Interviewer: What surface does the binder cover?

Designer: A patch of 2,5-didehydrogluconate reductase from Actinomycetota, where hydrophobic residues from the N-terminal segment and a nearby strand lie between charged helices and loops. The structures here are models, so every effect on binding is a prediction too.

Interviewer: The target sequence is MMDIPPLGLGTWPLTGPDATRAVLSGIEAGYRLVDTATIYDNEDAVGVALAECGLPREELFVTTKLRGSDHVSGDIRGAVERSLKNLGLDRLDLFLIHWPLPRHDRYVAAFEAMLACRDAGLVRYVGVSNFLETHLRRVVTETGEAPAVNQIQMDPSLARLPVRRANDELGVLTQSWSPLGRGDVLGASVVTDIARRLDHTPAQVVLAWHFAHSVVPVARSANPARQAENLAALDVRLTAADVDALNRLDRGESAARDVETEEHY

The starting minibinder, 75 residues long, is MTPEEIERIYDVLVVDFEPAIRQGRPLNPAAFRQRALFLATVYRWRRERHGEEPPPLPDDEAIERLRQRVLEAFR

Here is the predicted structure of the unmutated complex.
């Protein structure tokens, strides 16, 4: 886990040749973490890109996610094997429970079955997505293991302090989805002022804010110029004052999806 | 890593762990290690982007030295 790429290439909502092209151009730009999910219906197209990119398998970090229907049915091993077949891989780097689905009360059993898949050599790391503190602590208490990763909705206006604190306390790496928000964060004056001062883009400033918090953002883009721009966020050097100013954009948890009730299958 | 890069990582780690230390919570060694390695990974990737040879990640002894320095910052 310790040498995970610091920026991921998200693949939602691309399918077919568009997904293949986007992943190939991302790898060419320097991305090494490719993030997909069973529910995206693009694992086969991602797999084509992985086979064609010309890099050794060990240089790539491939993430996919257990969809809600397989989570609830309990067919965890079958879900992993189908993802491996679709991707053309012998082993995943990271497999995530996509949503906790607390109403069904199966996420502990799903996590245990995923640990068994790891022990069988099908997955290197087992993690979760959209888990809150109560879900995380129950997994740790009942299984004796912490997830390697918790991938959560996060941007400067939705900094997720309670769940990030829980992740940190449990040794769980935070990954962020929708790391650039829905557009209004990029236009905020604090973001544009810092970007202008540092001669960087607003997107680069926001991605660097994730890095400053030791969070791995998963950014979606099919555009090669945007992919390169996002990766160049690694060059941004925010001061402590810059990070403090960006932190003040946080509006608290009300903008987050309600993962206690949100269901996807 | 250069001494300058190590100092930048130290500065970030102080900010990251200040709330827990000020509240008297234990500084979890695993959580600290994960954050230190993440920051070091960013510097490795930055070097590669500029055509430079990436340094090895810090070993456990180096990480523990950083952890003790962070704790001392709030003594």
């Amino acid at each position: 886990m310790m040498d995970i790429p610091p920026l991921g290439l998200g693949t939602w909502p691309l399918t077919g040749p568009d997904a293949t092209r986007a992943v190939l151009s991302g790898i060419e730009a320097g991305y090494r973490l490719v993030d997909t999910a069973t529910i995206y219906d693009n694992e086969d197209a991602v797999g084509v890109a992985l086979a064609e990119c010309g890099l050794p398998r060990e240089e790539l970090f491939v993430t996919t996610k257990l969809r809600g229907s397989d989570h609830v049915s309990g067919d965890i091993r079958g879900a992993v094997e189908r993802s491996l077949k679709n991707l053309g891989l012998d082993r995943l780097d990271l497999f995530l429970i996509h949503w906790p689905l607390p109403r069904h009360d199966r996420y502990v059993a799903a996590f245990e079955a995923m640990l068994a898949c790891r022990d069988a050599g099908l997955v290197r790391y087992v993690g979760v997505s959209n888990f809150l503190e109560t879900h995380l602590r129950r997994v740790v208490t009942e299984t004796g293991e912490a997830p390697a990763v918790n991938q959560i909705q996060m941007d400067p206006s939705l900094a997720r302090l309670p769940v990030r604190r829980a992740n940190d306390e449990l040794g769980v790496l935070t990954q962020s989805w929708s790391p650039l928000g829905r557009g209004d964060v990029l236009g905020a004056s604090v973001v544009t002022d810092i970007a202008r001062r540092l001669d960087h883009t607003p997107a680069q400033v926001v991605l660097a804010w994730h890095f400053a918090h030791s969070v791995v953002p998963v950014a979606r883009s099919a555009n090669p110029a945007r992919q390169a721009e996002n990766l160049a966020a690694l060059d941004v050097r925010l001061t402590a004052a810059d990070v403090d100013a960006l932190n003040r954009l946080d509006r608290g948890e009300s903008a987050a999806r309600d993962v206690e009730t949100e269901e996807h299958y | 890593m250069t001494p300058e890069e190590i100092e930048r990582i130290y500065d970030v780690l102080v900010v990251d762990f200040e709330p827990a230390i000020r509240q008297g919570r234990p500084l979890n060694p695993a959580a600290f290690r994960q954050r230190a390695l993440f920051l070091a990974t960013v510097y490795r990737w930055r070097r590669e982007r500029h055509g430079e040879e990436p340094p090895p990640l810090p070993d456990d002894e180096a990480i523990e030295r950083l952890r003790q320095r962070v704790l001392e910052a709030f003594r």

How do they meet?

Designer: Mainly through the binder's second helix. Its Phe38 rests against target Pro6, Phe211, Ser214, Val215 and Val216, and its Trp45 against Pro5, Pro6, Arg32 and Leu234. Each step is compared with the reference, the best design so far.

Interviewer: How does p.Arg35Glu stack up against the starting design?

Designer: Far behind it in predicted binding. Binder Arg35, in the second helix, forms a salt bridge with target Asp168 and a hydrogen bond to the His213 backbone. Glutamate loses both, though it hydrogen-bonds to Ser214. A negative charge probably sits poorly near Asp168.

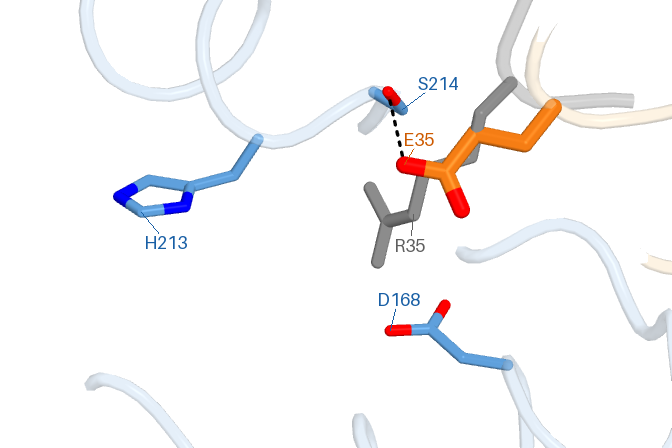
The p.Arg35Glu site with target Asp168, His213 and Ser214, showing the old side chain in gray, the new in orange and target residues in blue. In every panel, a dashed line is a polar contact in that particular model; the text counts only contacts that most of the models share.

Interviewer: What would you anticipate from p.Arg35Lys?

Designer: A predicted improvement, so it becomes the reference. Lysine keeps the Asp168 salt bridge and His213 hydrogen bond, and also packs against Asp168. Arginine's close approach to target Arg164 disappears, and easing that repulsion may outweigh binder Gln34 losing its hydrogen bond to the Val172 backbone.

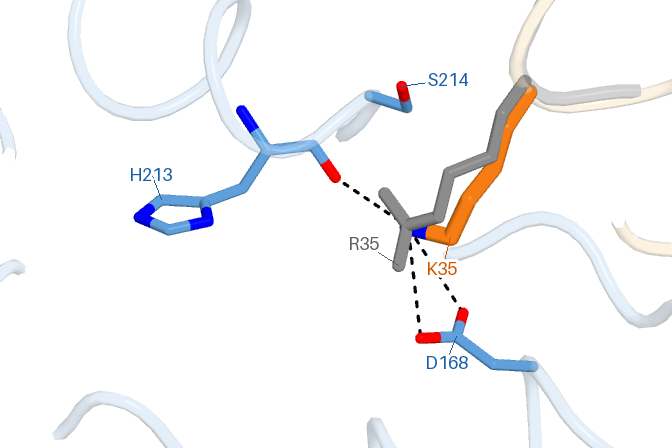
The p.Arg35Lys mutation with target Asp168, His213 and Ser214.

Interviewer: Is binding worse or better with p.Val42Met?

Designer: Much worse, in the model. Both side chains touch target Phe211 from the second helix, but elsewhere binder Lys35 and Asn28 lose hydrogen bonds to the backbones of His213 and Glu169. The longer methionine may push the helix out of position.

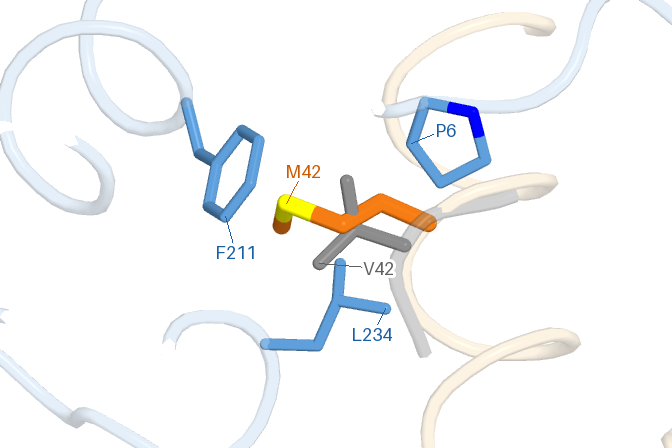
The p.Val42Met mutation with target Pro6, Phe211 and Leu234.

Interviewer: Would swapping in p.Arg8Gly/p.Arg49Phe be an upgrade?

Designer: No, a large predicted downgrade. Binder Arg8, in the first helix, only grazes target Arg237 and Leu238, and glycine makes no lasting contact. In the second helix, Phe49 still touches Ala232 but gives up arginine's Asp235 salt bridge and Leu234 packing. Those losses could matter, as could glycine loosening a helix, and this step cannot separate them.

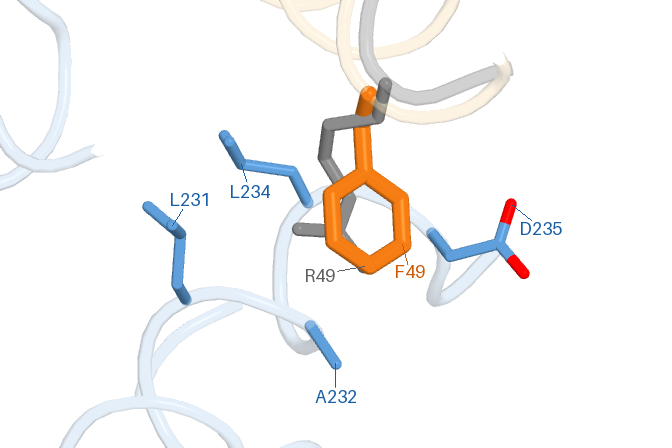
The p.Arg49Phe mutation with target Leu231, Ala232, Leu234 and Asp235.

Interviewer: Does p.Ala20Arg strengthen or weaken the complex?

Designer: It is predicted to strengthen it, and is carried forward. Alanine in the first helix has no steady hold on the target. Arginine reaches Arg165 and Asp168, packing against both and forming a salt bridge with the latter, while binder Asp16 gains contact with His213. The added reach seems worth the proximity to target Arg164 and binder Arg46's lost hydrogen bond to Leu234.

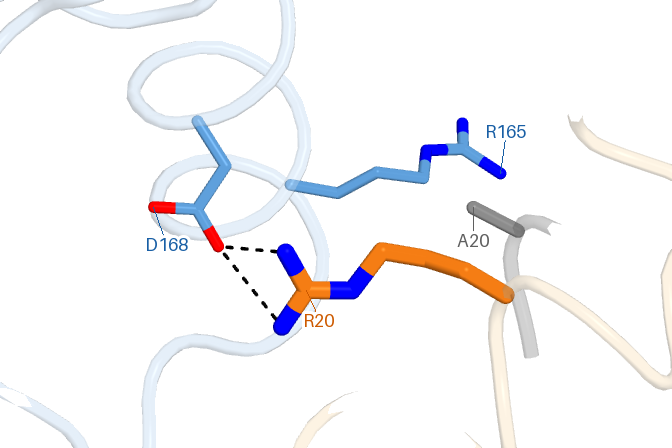
The p.Ala20Arg mutation with target Arg165 and Asp168.

Interviewer: Where does p.Arg20Tyr stand against the reference?

Designer: Roughly level in predicted binding, so Arg20 stays. Tyrosine packs against the same target residues, replaces the Asp168 salt bridge with a hydrogen bond and brings no positive charge near Arg164. Charge here appears dispensable.

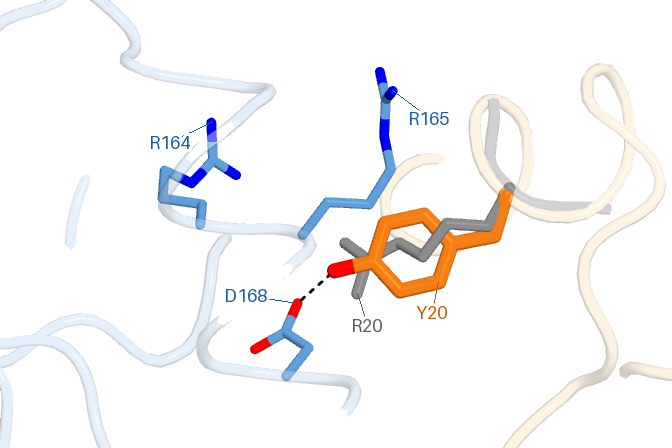
The p.Arg20Tyr mutation with target Arg164, Arg165 and Asp168.

Interviewer: What would you expect from p.Val12Leu/p.Arg25His?

Designer: An improvement in modelled binding, and both mutations join the reference. In the first helix, leucine touches target Ala212 as valine did. In the binder's loop, histidine still packs against Arg165 without arginine's charge clash, and trades the Glu169 salt bridge for a hydrogen bond. Less repulsion or a snugger fit could explain the gain, but neither mutation can be credited alone.

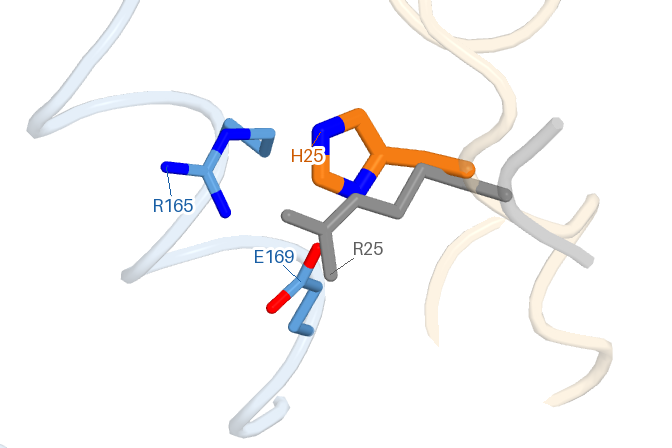
The p.Arg25His mutation with target Arg165 and Glu169.

Interviewer: Is binding better or worse with p.Leu12Phe?

Designer: Neither, by prediction, and Leu12 stays. The ring keeps target Ala212 and extends to Leu238 and Val243, while binder Arg8 no longer sits near Arg237. That sounds favorable, so the contacts don't explain the absence of a gain.

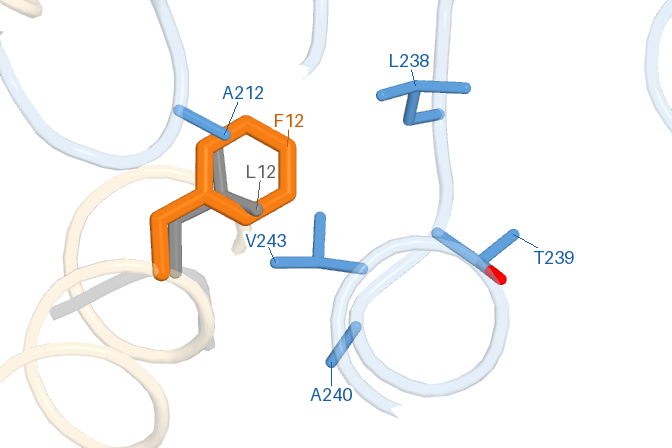
The p.Leu12Phe mutation with target Ala212, Leu238, Thr239, Ala240 and Val243.

Interviewer: Suppose someone swapped in p.Lys35Arg/p.Leu39Ala. An upgrade?

Designer: No, the models give a steep downgrade. Arg35 keeps the Asp168 salt bridge but again approaches target Arg164. Further along the second helix, alanine loses leucine's contact with Ala212. Binder Leu12 also leaves Ala212, and Asp16 loses its salt bridge with Arg164. Arginine already fared worse than lysine at 35, and shrinking Leu39 may add a cavity, but their shares are unknown.

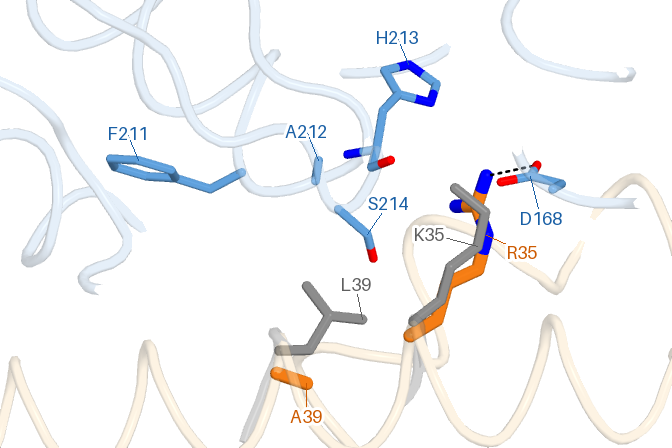
The p.Lys35Arg/p.Leu39Ala mutations with target Asp168, Phe211, Ala212, His213 and Ser214.

Interviewer: Does p.Leu37Ile strengthen or weaken the complex?

Designer: Neither, as computed, so Leu37 remains. Both isomers touch target Met1 from the second helix. A contact at the very end of a chain is probably undemanding about shape.

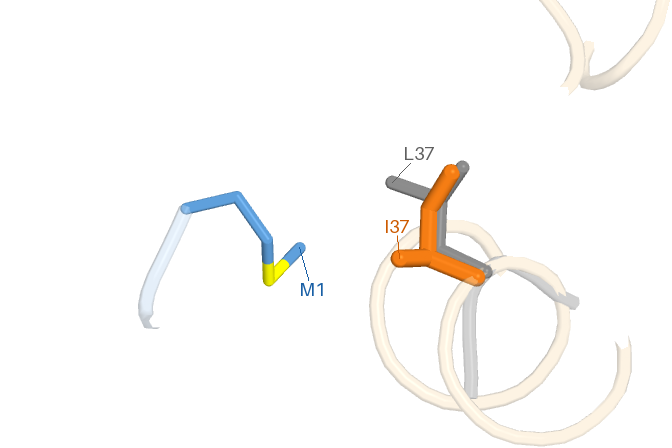
The p.Leu37Ile mutation with target Met1.

Interviewer: How does p.Leu12Met compare with the reference?

Designer: About level in predicted binding, and it is not kept. Methionine adds target Thr239, Ala240 and Val243 to the Ala212 contact, while binder His25 loses its hydrogen bond to Glu169. Again, covering more surface here brings no evident benefit.

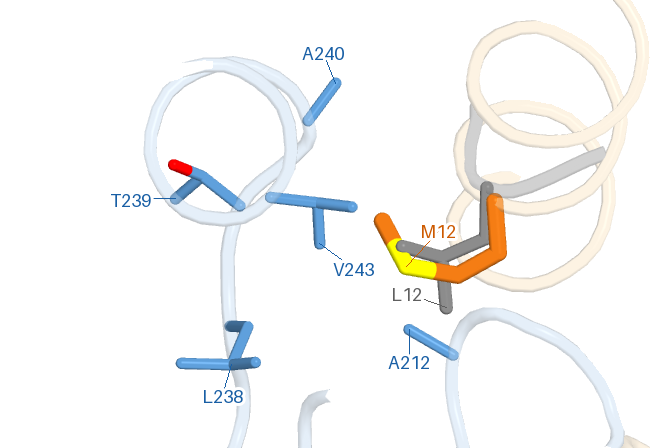
The p.Leu12Met mutation with target Ala212, Leu238, Thr239, Ala240 and Val243.

Interviewer: What outcome would you anticipate for p.Leu39Glu?

Designer: A sharp decline in predicted binding. Leucine lies against target Ala212, whereas glutamate merely brushes Phe211 and Ser214. In the first helix, Leu12 loses Ala212, Val15 loses Val243 and Asp16 loses its Arg164 salt bridge. Putting a charge in this nonpolar spot seems to unsettle both helices.

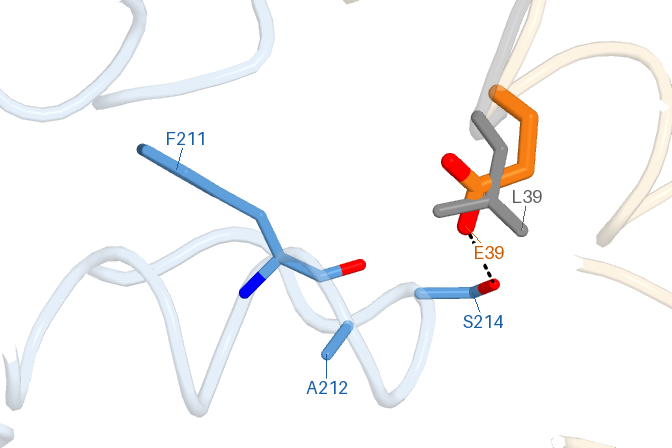
The p.Leu39Glu mutation with target Phe211, Ala212 and Ser214.

Interviewer: Is binding worse or better with p.Arg20Gln?

Designer: Essentially unchanged in the prediction, so Arg20 stays. Glutamine only skims target Arg165 and Asp168. It gives up the salt bridge but also the repulsion from Arg164, and those effects may cancel.

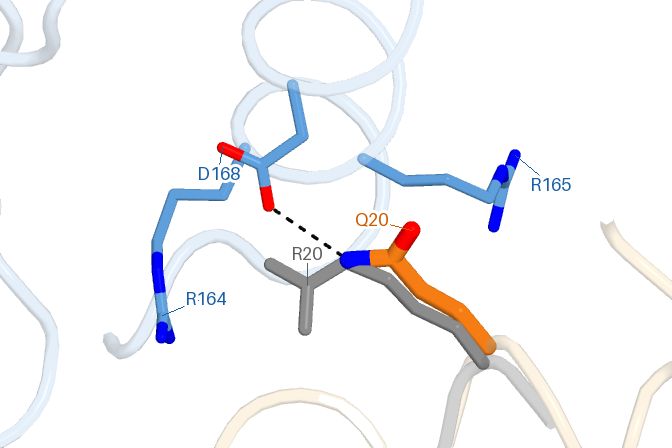
The p.Arg20Gln mutation with target Arg164, Arg165 and Asp168.

Interviewer: Would p.Leu39Arg be an upgrade?

Designer: No, a major predicted downgrade. Arginine hydrogen-bonds to the backbones of target Phe211 and Ala212 in place of leucine's packing, and binder Val15 and Asp16 again lose Val243 and Arg164. With either charge faring badly, the position likely needs a hydrophobic fit that hydrogen bonds cannot replace.

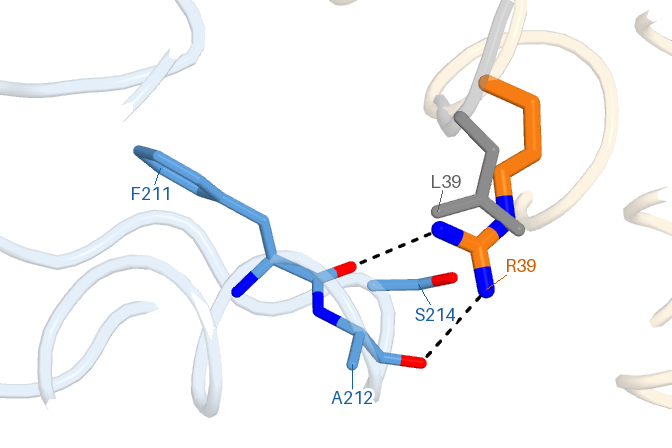
The p.Leu39Arg mutation with target Phe211, Ala212 and Ser214.

Interviewer: Does p.Leu12Tyr strengthen or weaken the complex?

Designer: It is predicted to do neither, so Leu12 remains. Tyrosine touches target Ala212, Leu238 and Val243 and hydrogen-bonds to the Leu238 backbone, while binder His25 loses its bond to Glu169. The site seems roomy enough for varied large side chains without rewarding them.

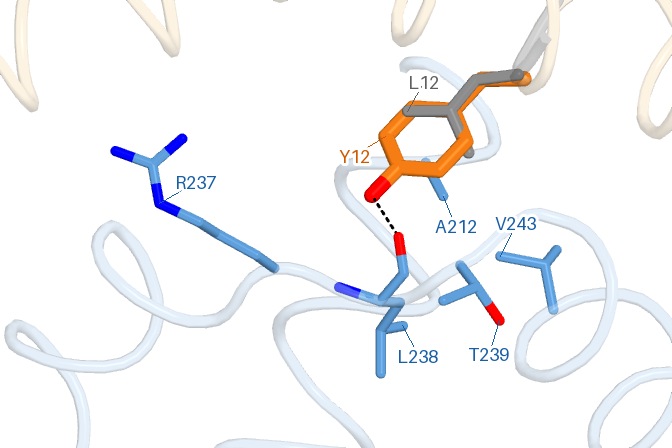
The p.Leu12Tyr mutation with target Ala212, Arg237, Leu238, Thr239 and Val243.

Interviewer: How does p.Asp16Gln stack up?

Designer: Roughly level in the models, and Asp16 stays. This first-helix aspartate pairs with target Arg164 and hydrogen-bonds to His213, but lies near the like-charged Asp168. Glutamine drops all that, still packs against His213, and hydrogen-bonds to Ser214 and the Ala212 backbone. One polar arrangement apparently substitutes for another.

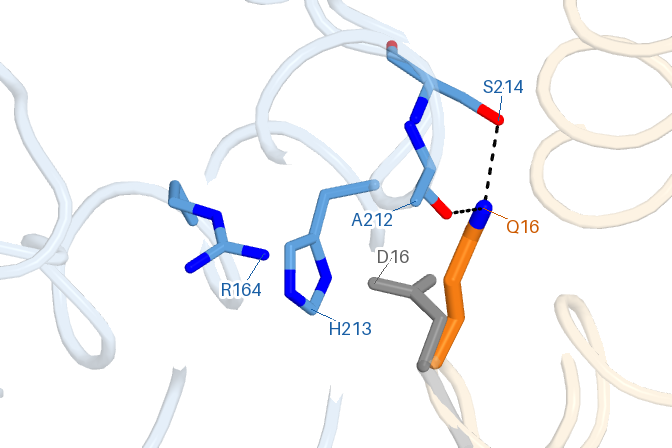
The p.Asp16Gln mutation with target Arg164, Ala212, His213 and Ser214.

Interviewer: What would you expect from p.Arg20Met?

Designer: Essentially no predicted change, so it is not adopted. Methionine keeps the packing against target Arg165, with neither the Asp168 salt bridge nor the Arg164 repulsion. Since tyrosine and glutamine also match arginine, the gain over alanine probably reflects length more than charge.

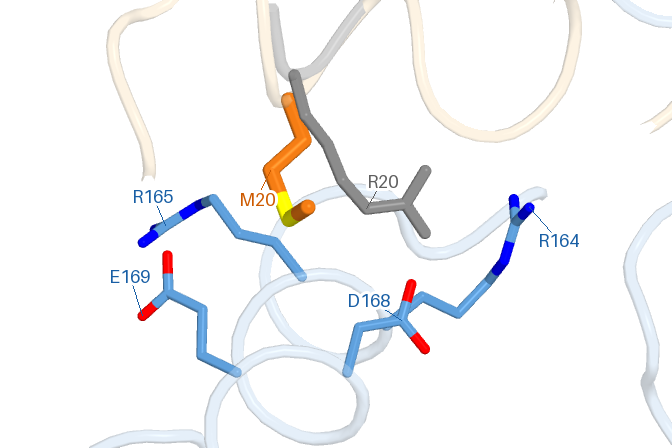
The p.Arg20Met mutation with target Arg164, Arg165, Asp168 and Glu169.

Interviewer: Which design is best overall?

Designer: The one carrying p.Val12Leu/p.Ala20Arg/p.Arg25His/p.Arg35Lys. It is predicted to bind far better than the start, with a confidently modelled interface.

Its sequence is MTPEEIERIYDLLVVDFEPRIRQGHPLNPAAFRQKALFLATVYRWRRERHGEEPPPLPDDEAIERLRQRVLEAFR

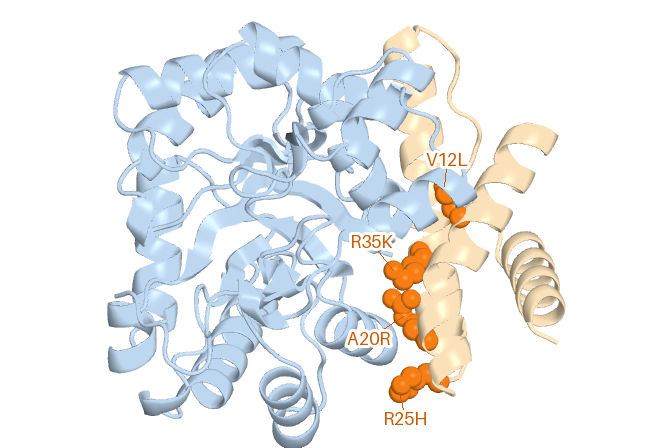
The final complex, with the target pale blue, the binder pale orange and side chains that differ from the start as orange spheres.

Interviewer: What does this target want from a binder?

Designer: The predictions favor a closely fitted hydrophobic center, with binder Leu39 on target Ala212 and compact Val42 on Phe211. Phe38 and Trp45 sit against the patch around target Pro6, though neither is varied here.

Around that center, they favor lysine at binder position 35 to pair with Asp168, and a long side chain at 20, charged or not, extending toward Arg165. Leu12 and His25 are favored as a pair, and Arg49 on target Asp235 is worth keeping, although its role is not isolated. Position 12 tolerates larger hydrophobic or aromatic residues, 16 takes glutamine and 37 takes isoleucine.

The predictions argue against an acid at 35, either charge at 39, methionine at 42, and combining glycine at 8 with phenylalanine at 49.